# Minibinder against a YbjN domain-containing protein

The target is a YbjN domain-containing protein from *Haliscomenobacter*.

Target sequence: MENTQNPSHPADVQYNKVVEMVHCYAESVGLDRHTVYNAEKLYWTWTKGSATIQIVIHKLNYDNGTRRDFIRIFAPIMDVPATNQLLGFYRRLLELNDEKFGIKFTLLPNANKVWATFERDIKGIDFNELSTFISDFEHWADTMDDQLKGQFPNLN

Starting binder: MSAVEEFKIEFELIKNNPSKKSFSTFAVLYDLIVLAIVATQEELKKNKGDGKKAKELKEELKELKKLLKKAEKEMEKLGFSDEEIVERIIDGQ

Computed backbone of the complex, before any changes:
Amino acid sequence: MENTQNPSHPADVQYNKVVEMVHCYAESVGLDRHTVYNAEKLYWTWTKGSATIQIVIHKLNYDNGTRRDFIRIFAPIMDVPATNQLLGFYRRLLELNDEKFGIKFTLLPNANKVWATFERDIKGIDFNELSTFISDFEHWADTMDDQLKGQFPNLN
Amino acid sequence: MSAVEEFKIEFELIKNNPSKKSFSTFAVLYDLIVLAIVATQEELKKNKGDGKKAKELKEELKELKKLLKKAEKEMEKLGFSDEEIVERIIDGQ
Repeated sequence: MENTQNPSHPADVQYNKVVEMVHCYAESVGLDRHTVYNAEKLYWTWTKGSATIQIVIHKLNYDNGTRRDFIRIFAPIMDVPATNQLLGFYRRLLELNDEKFGIKFTLLPNANKVWATFERDIKGIDFNELSTFISDFEHWADTMDDQLKGQFPNLN
Repeated sequence: MSAVEEFKIEFELIKNNPSKKSFSTFAVLYDLIVLAIVATQEELKKNKGDGKKAKELKEELKELKKLLKKAEKEMEKLGFSDEEIVERIIDGQ
């Protein structure tokens, strides 16, 4: 169970609700909340097919003094391949970002690996919306690594 | 000047210039070396019956692969592992 020893901030109400919703989603797909949730670091991780999914809820403080909490879903997809089609590969990632809703494919700073990410403000989110976001992300993360690896295999 | 010599010069310019030295600049060089390796491999296939040319291409390929490993090592020094990426994202960095 998540420990909110300093729960006095009003935004913690929605934060705690969304934590429970992620737990409920995990259980709805047959996962054990105690296995997939790291209560020390406050994040989830599990597998969907070939994809390793991580979920975190960030508490962000902005310059104007407001607090906004964001759910972030992310997964490693594949190394940048050693291929003669590198420009085509990078172009394909940009095309996928237009084609696929609820996921973006990116090169994170200081890494030579494609990661998929999704971020959403949790204000007002309900379980059905959350479930859709996680489910859509999982689907694309699971299916796109094999497709991209097939299109852009490493040479030798 | 050969492509190998040009890449060696660029590698040293990046490595020895703090304003250029970054993961991204080595990653671009890495990608260009990968493309050169592939091109050299294709040229070697076309010249299998020319012993002198094939020997030159094999030596060029060896040098390109050596430089690729050097660039990869610099990227590893400047880069993050998958675990480090996860930890930085979780911590909000």

Structures and outcomes here are all computed, not measured: each change in binding is a structure prediction model's judgement of that mutant's interface.

## 1. F80D, D82E, I89V

In the starting design, binder F80, in a loop, shared a backbone-backbone H-bond with target N110 and also rested its ring there. D82, on helix 4, formed a salt bridge with target K113 and touched W115. I89, further along helix 4, covered target R72 and F74, while its backbone H-bonded to H58.

Summary for F80D, D82E, I89V: a neutral change, as predicted. The starting design remained the best design so far.

D80 kept only the backbone bond. E82 kept the salt bridge but touched target P76 instead of W115, and V89 kept every contact of I89. The likely reason for the small effect is that charge at 82 and a greasy side chain at 89 were both preserved.

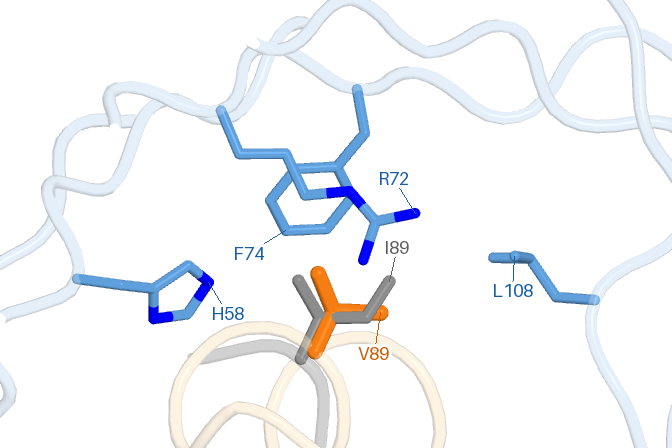
I89V in close-up, with the old side chain in gray, the new one in orange and target residues H58, R72, F74 and L108 in blue. Throughout, dashed lines are the polar contacts of just the one model drawn; the text goes by what most predictions agree on, which may be fewer bonds.

## 2. F7L, Y30W

Neither old residue had a steady contact with the target: F7 sits on helix 1 of the binder and Y30 on helix 2.

Relative to the best design so far, F7L with Y30W made the binder a better predicted binder of the target. This mutant became the best design so far.

L7 still touched nothing on the target. W30 reached target V80, P81, A82 and L86, a mostly greasy patch. A large aromatic side chain probably suits that surface, though the two mutations were not tested apart.

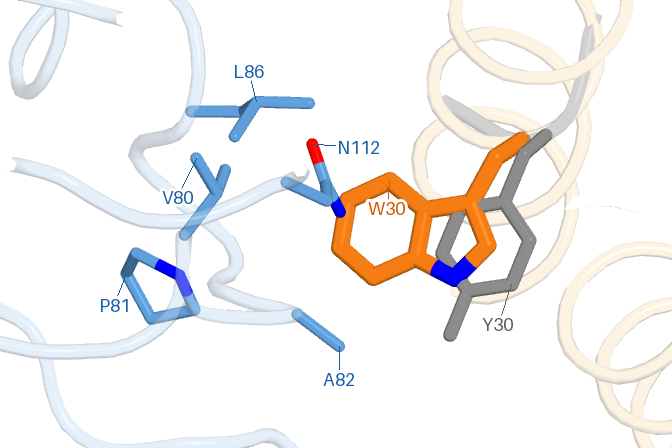
Y30W in close-up, with target residues V80, P81, A82, L86 and N112.

## 3. W30M, V86E, I90V

W30 covered target V80, P81, A82 and L86. On helix 4, V86 sat against target Q54, F74 and W115, and I90 against Y43.

Introduced into the binder, W30M, V86E and I90V together gave a predicted affinity that was badly compromised. The best design so far stayed as it was.

The model could not place this mutant reliably, so its new contacts cannot be read. One plausible cost is the charge of E86 beside target F74 and W115, but the trio cannot be separated.

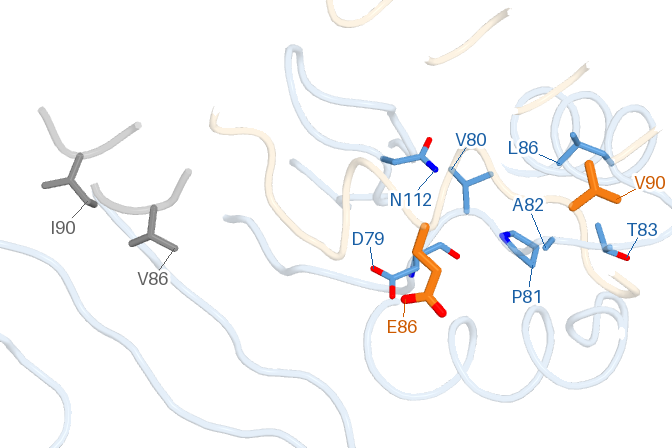
I90V and V86E, laid onto the earlier design's pose, with target residues D79, V80, P81, A82, T83, L86 and N112.

## 4. F23Y, W30K, V38L

All three positions are on helix 2. F23 lay against target N110, A111 and N112, in a loop. W30 covered V80, P81, A82 and L86, and V38 touched N84 and L155.

The entry for F23Y, W30K, V38L lists its predicted effect on binding as unfavorable. The mutant was not carried forward.

Y23 kept N110 and A111, and its side chain H-bonded to the backbone of target N112. L38 added T83 to its old contacts. K30, however, kept only slight contact with V80 and N112. Swapping a broad aromatic for a charged, flexible chain on a greasy patch is the likeliest loss, although the mutations came together.

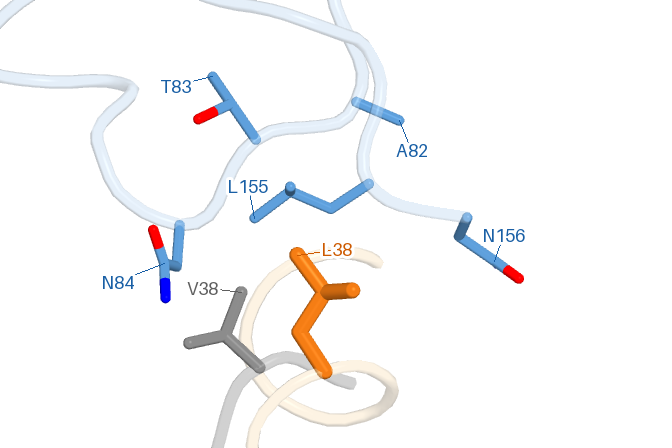
V38L in close-up, with target residues A82, T83, N84, L155 and N156.

## 5. V86L, Q93H

V86, on helix 4, touched target Q54, F74 and W115. Q93, at the very end of the binder, had no steady contact.

After V86L and Q93H, the predicted affinity for the target was lower. The best design so far did not change.

L86 gained target Y43 but lost W115, and elsewhere W30 lost P81. H93 still touched nothing steadily. Leucine is larger than valine and may fit less neatly here, but the pair was not split.

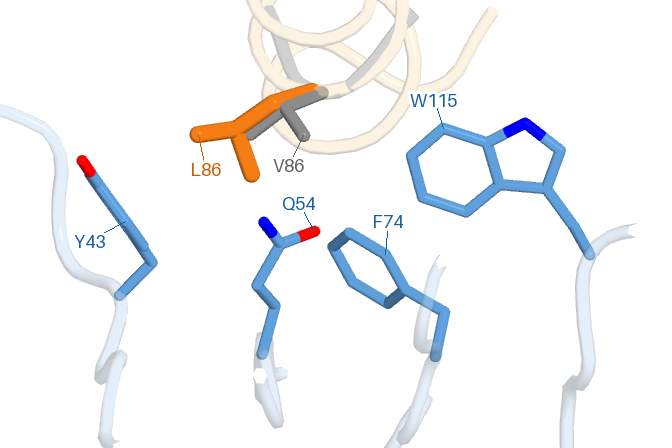
V86L in close-up, with target residues Y43, Q54, F74 and W115.

## 6. F23Y, F80M, Q93R

F23 lay against target N110, A111 and N112. F80 touched N110 and shared a backbone-backbone H-bond with it. Q93 had no steady contact.

Quick pass on F23Y, F80M, Q93R: it seemed to hurt predicted binding severely. The mutant was dropped.

No trustworthy placement came out of the model, so the contacts offer no explanation. Two of the mutations replaced phenylalanines beside the same target loop, which may matter, but no single one can be blamed.

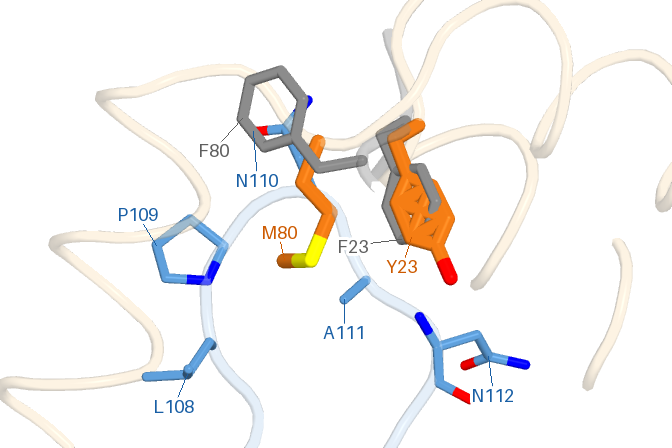
F23Y and F80M, laid onto the earlier design's pose, with target residues L108, P109, N110, A111 and N112.

## 7. D31Q

D31, on helix 2, touched target L86 and Y90 and H-bonded to Y90.

Summary for D31Q: a setback in predicted binding. The best design so far kept D31.

Q31 still H-bonded to target Y90 and touched L86, but it no longer rested against Y90. Nearby, W30 lost P81 and L86, and V34 lost L86. Glutamine is longer and uncharged, so it probably makes a weaker partner for the tyrosine.

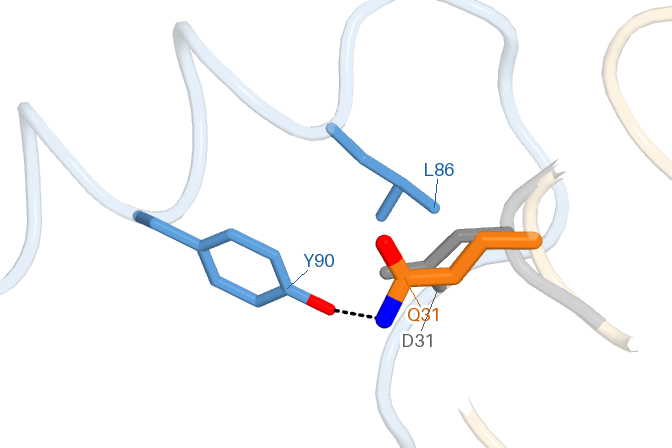
D31Q in close-up, with target residues L86 and Y90.

## 8. D82R

D82, on helix 4, formed a salt bridge with target K113 and touched W115.

Relative to the best design so far, D82R made the binder a much poorer predicted binder of the target. It was not kept.

The model gave no dependable pose. The likely reason is simple: arginine and target K113 are both positively charged, so attraction became repulsion.

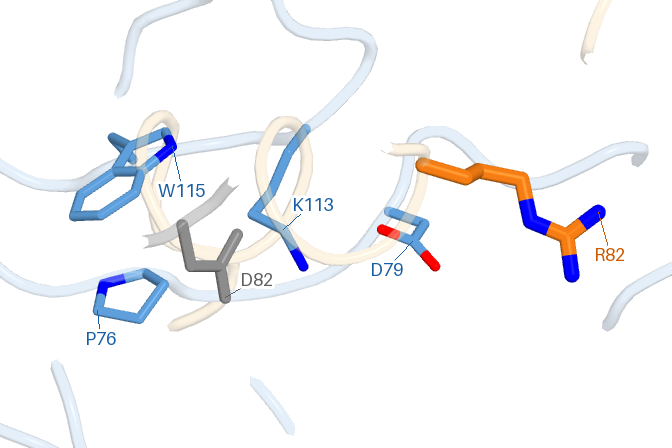
D82R, laid onto the earlier design's pose, with target residues P76, D79, K113 and W115.

## 9. F23S

F23, on helix 2, covered target N110, A111 and N112.

Introduced into the binder, F23S gave a predicted affinity that was improved. It became the best design so far.

S23 touched N110 and H-bonded to N112, giving up A111. Elsewhere, binder I85 picked up target A111, V86 picked up Y43, and the backbone H-bond to the loop passed from L78 (to N110) to M75 (to N112). A small polar side chain may suit this asparagine-rich loop, but the contacts only partly explain the gain.

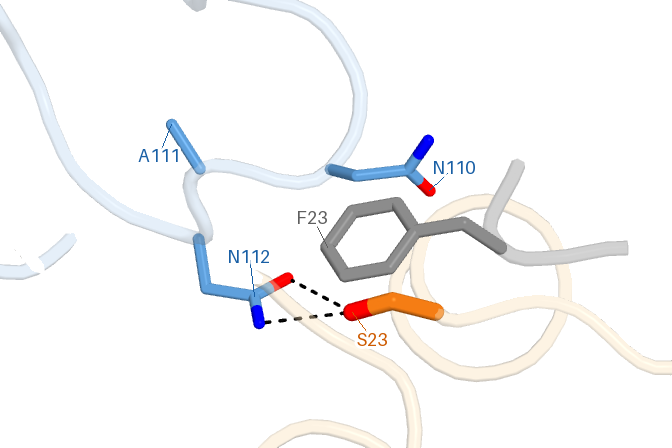
F23S in close-up, with target residues N110, A111 and N112.

## 10. D82I, I89H

D82 held its salt bridge with target K113 and touched W115. I89 covered R72 and F74, with its backbone H-bonded to H58.

The entry for D82I, I89H lists its predicted effect on binding as strongly unfavorable. The best design so far was unchanged.

The mutant had no reliable pose to inspect. Isoleucine cannot pair with the lysine, and histidine is more polar than the isoleucine that covered target F74. Either could have contributed.

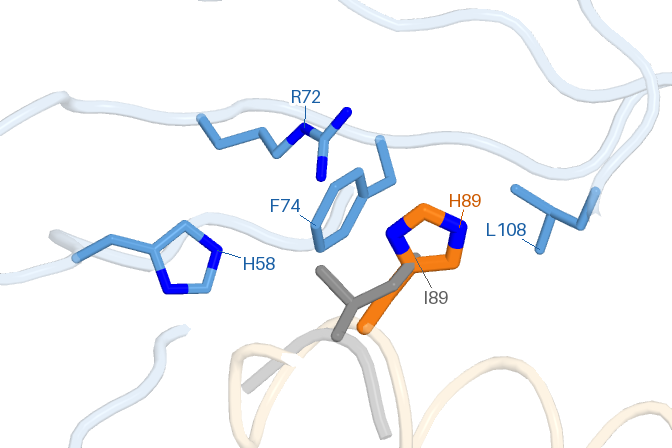
I89H in close-up, with target residues H58, R72, F74 and L108.

## 11. D82W

D82 was again the residue changed, with its salt bridge to target K113 and its contact with W115.

After D82W, the predicted affinity for the target was far lower. The mutant was set aside.

Its pose could not be trusted. Tryptophan might have been expected to suit target W115, but it carries no charge to pair with K113 and is much bulkier than aspartate, which probably explains the loss.

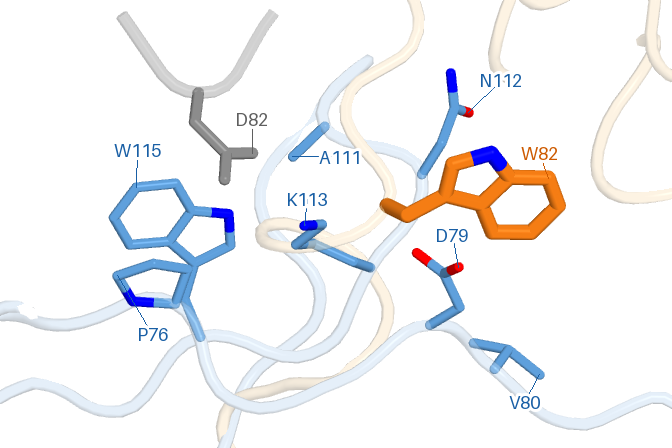
D82W, laid onto the earlier design's pose, with target residues P76, D79, V80, A111, N112, K113 and W115.

## 12. S24G, D82V

S24, on helix 2, had only slight contact with target N110. D82 made the salt bridge with K113 and touched W115.

Quick pass on S24G, D82V: it seemed to hurt predicted binding badly. The best design so far stayed in place.

Again the model settled on no dependable pose. Valine removes the charge facing K113, and glycine tends to loosen a helix. The first is the likelier cause, since D82R and D82W also failed alone, but S24G was not tested by itself.

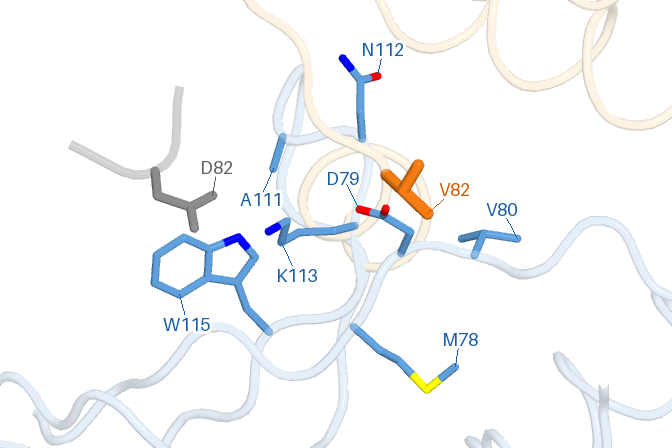
D82V, laid onto the earlier design's pose, with target residues M78, D79, V80, A111, N112, K113 and W115.

## 13. V34L, E87W, G92R

V34, on helix 2, touched target A82 and L86. E87, on helix 4, formed a salt bridge with K41. G92, near the binder's end, only brushed H58.

Summary for V34L, E87W, G92R: a large setback in predicted binding. None of the three was carried forward.

With no reliable pose, the new contacts are unknown. Tryptophan at 87 cannot form a salt bridge with target K41, which is one likely cost, though the other two mutations may share the blame.

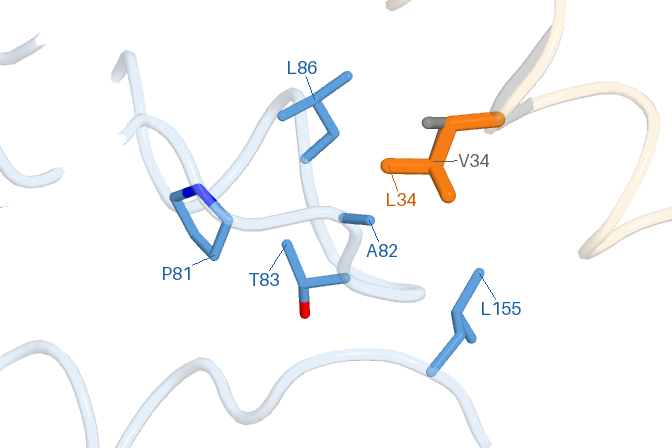
V34L, laid onto the earlier design's pose, with target residues P81, A82, T83, L86 and L155.

## 14. V38I, E76D, F80M

V38, on helix 2, touched target N84 and L155. E76, on helix 3, had slight contact with N112. F80 touched N110 and shared a backbone-backbone H-bond with it.

Relative to the best design so far, V38I, E76D and F80M made the binder a much poorer predicted binder of the target. The mutant was not kept.

I38 held its old contacts and added T83, and M80 held both of its links to N110. Only the slight contact at 76 disappeared. These contacts do not explain so large a drop.

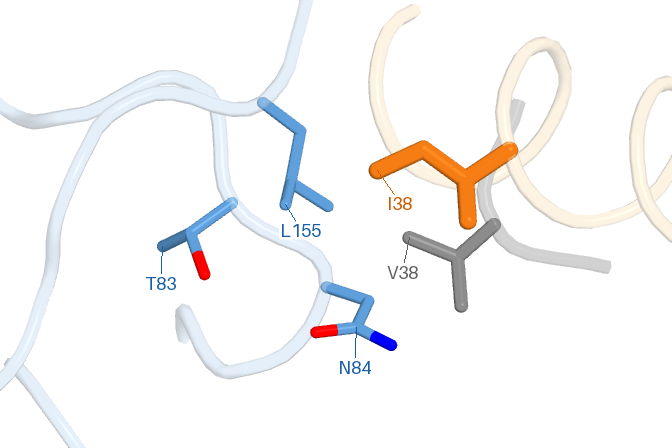
V38I in close-up, with target residues T83, N84 and L155.

## 15. S23F, V38A, V86T

S23 touched target N110 and H-bonded to N112. V38 touched N84 and L155. V86 lay against Y43, Q54, F74 and W115.

Introduced into the binder, S23F, V38A and V86T together gave a predicted affinity that was improved. This mutant became the best design so far.

F23, restored, again covered N110, A111 and N112. A38 kept both contacts despite its smaller size. T86 lost W115 but added an H-bond to target Q54, a polar match that valine could not make and a plausible source of the gain. The three mutations were not separated.

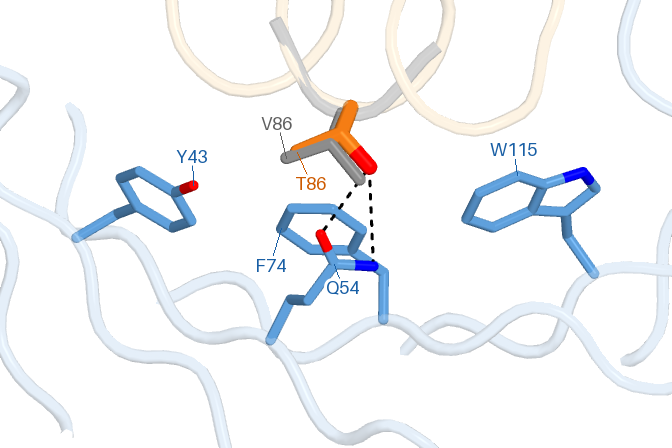
V86T in close-up, with target residues Y43, Q54, F74 and W115.

## 16. A27L, V28W, E87D

A27 and V28, on helix 2, had no steady target contact. E87 formed its salt bridge with target K41.

The entry for A27L, V28W, E87D lists its predicted effect on binding as strongly unfavorable. The best design so far stayed as it was.

D87 kept the salt bridge, and L27 and W28 still touched nothing steadily. Yet D31 lost its packing against target Y90, A38 lost L155, and L78 lost its backbone H-bond to N110. The larger side chains at 27 and 28 may have disturbed helix 2, but this is only a guess.

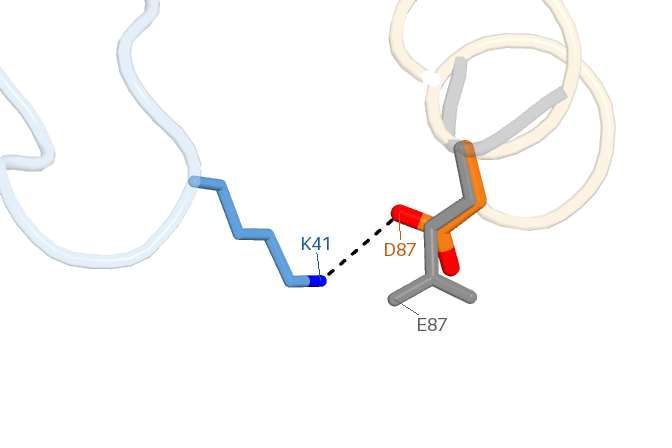
E87D in close-up, with target residue K41.

## Final design

The overall best was the mutant from section 15, which differs from the start by F7L, Y30W, V38A and V86T. It was predicted to bind far better than the starting design.

Final binder: MSAVEELKIEFELIKNNPSKKSFSTFAVLWDLIVLAIAATQEELKKNKGDGKKAKELKEELKELKKLLKKAEKEMEKLGFSDEEITERIIDGQ

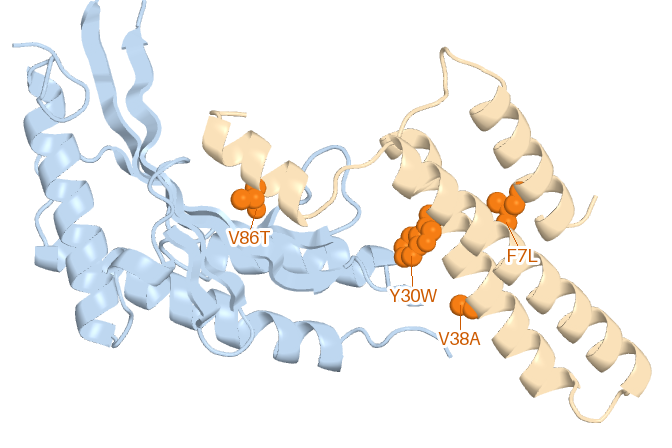
The whole final complex, with the target in pale blue, the binder in pale orange and the side chains that differ from the start as orange spheres.

## What this target wants from a binder

The predictions most clearly favor a negative charge at binder position 82, facing target K113. Arginine and tryptophan each failed there alone, and isoleucine and valine failed in company; glutamate was tolerated within a neutral trio. D31 is also worth keeping beside target Y90, since glutamine alone was worse.

At position 30, they favor a broad aromatic over target V80, A82 and L86. Tryptophan arrived with a gain, while lysine and methionine appeared in losing groups. Position 86 seems to want a compact side chain, and threonine can also H-bond to target Q54; leucine and glutamate came with losses. Position 38 may likewise prefer small: alanine came with a gain, leucine and isoleucine with losses.

Position 23 is less settled. Serine helped alone, yet phenylalanine returned in a better trio, and tyrosine appeared only in losing groups. At 89, a greasy side chain over target F74 looks safer than histidine. E87 is best left facing K41, although aspartate kept that salt bridge in a losing trio. The predictions also advise caution with bulk at 27 and 28, even though neither residue touches the target.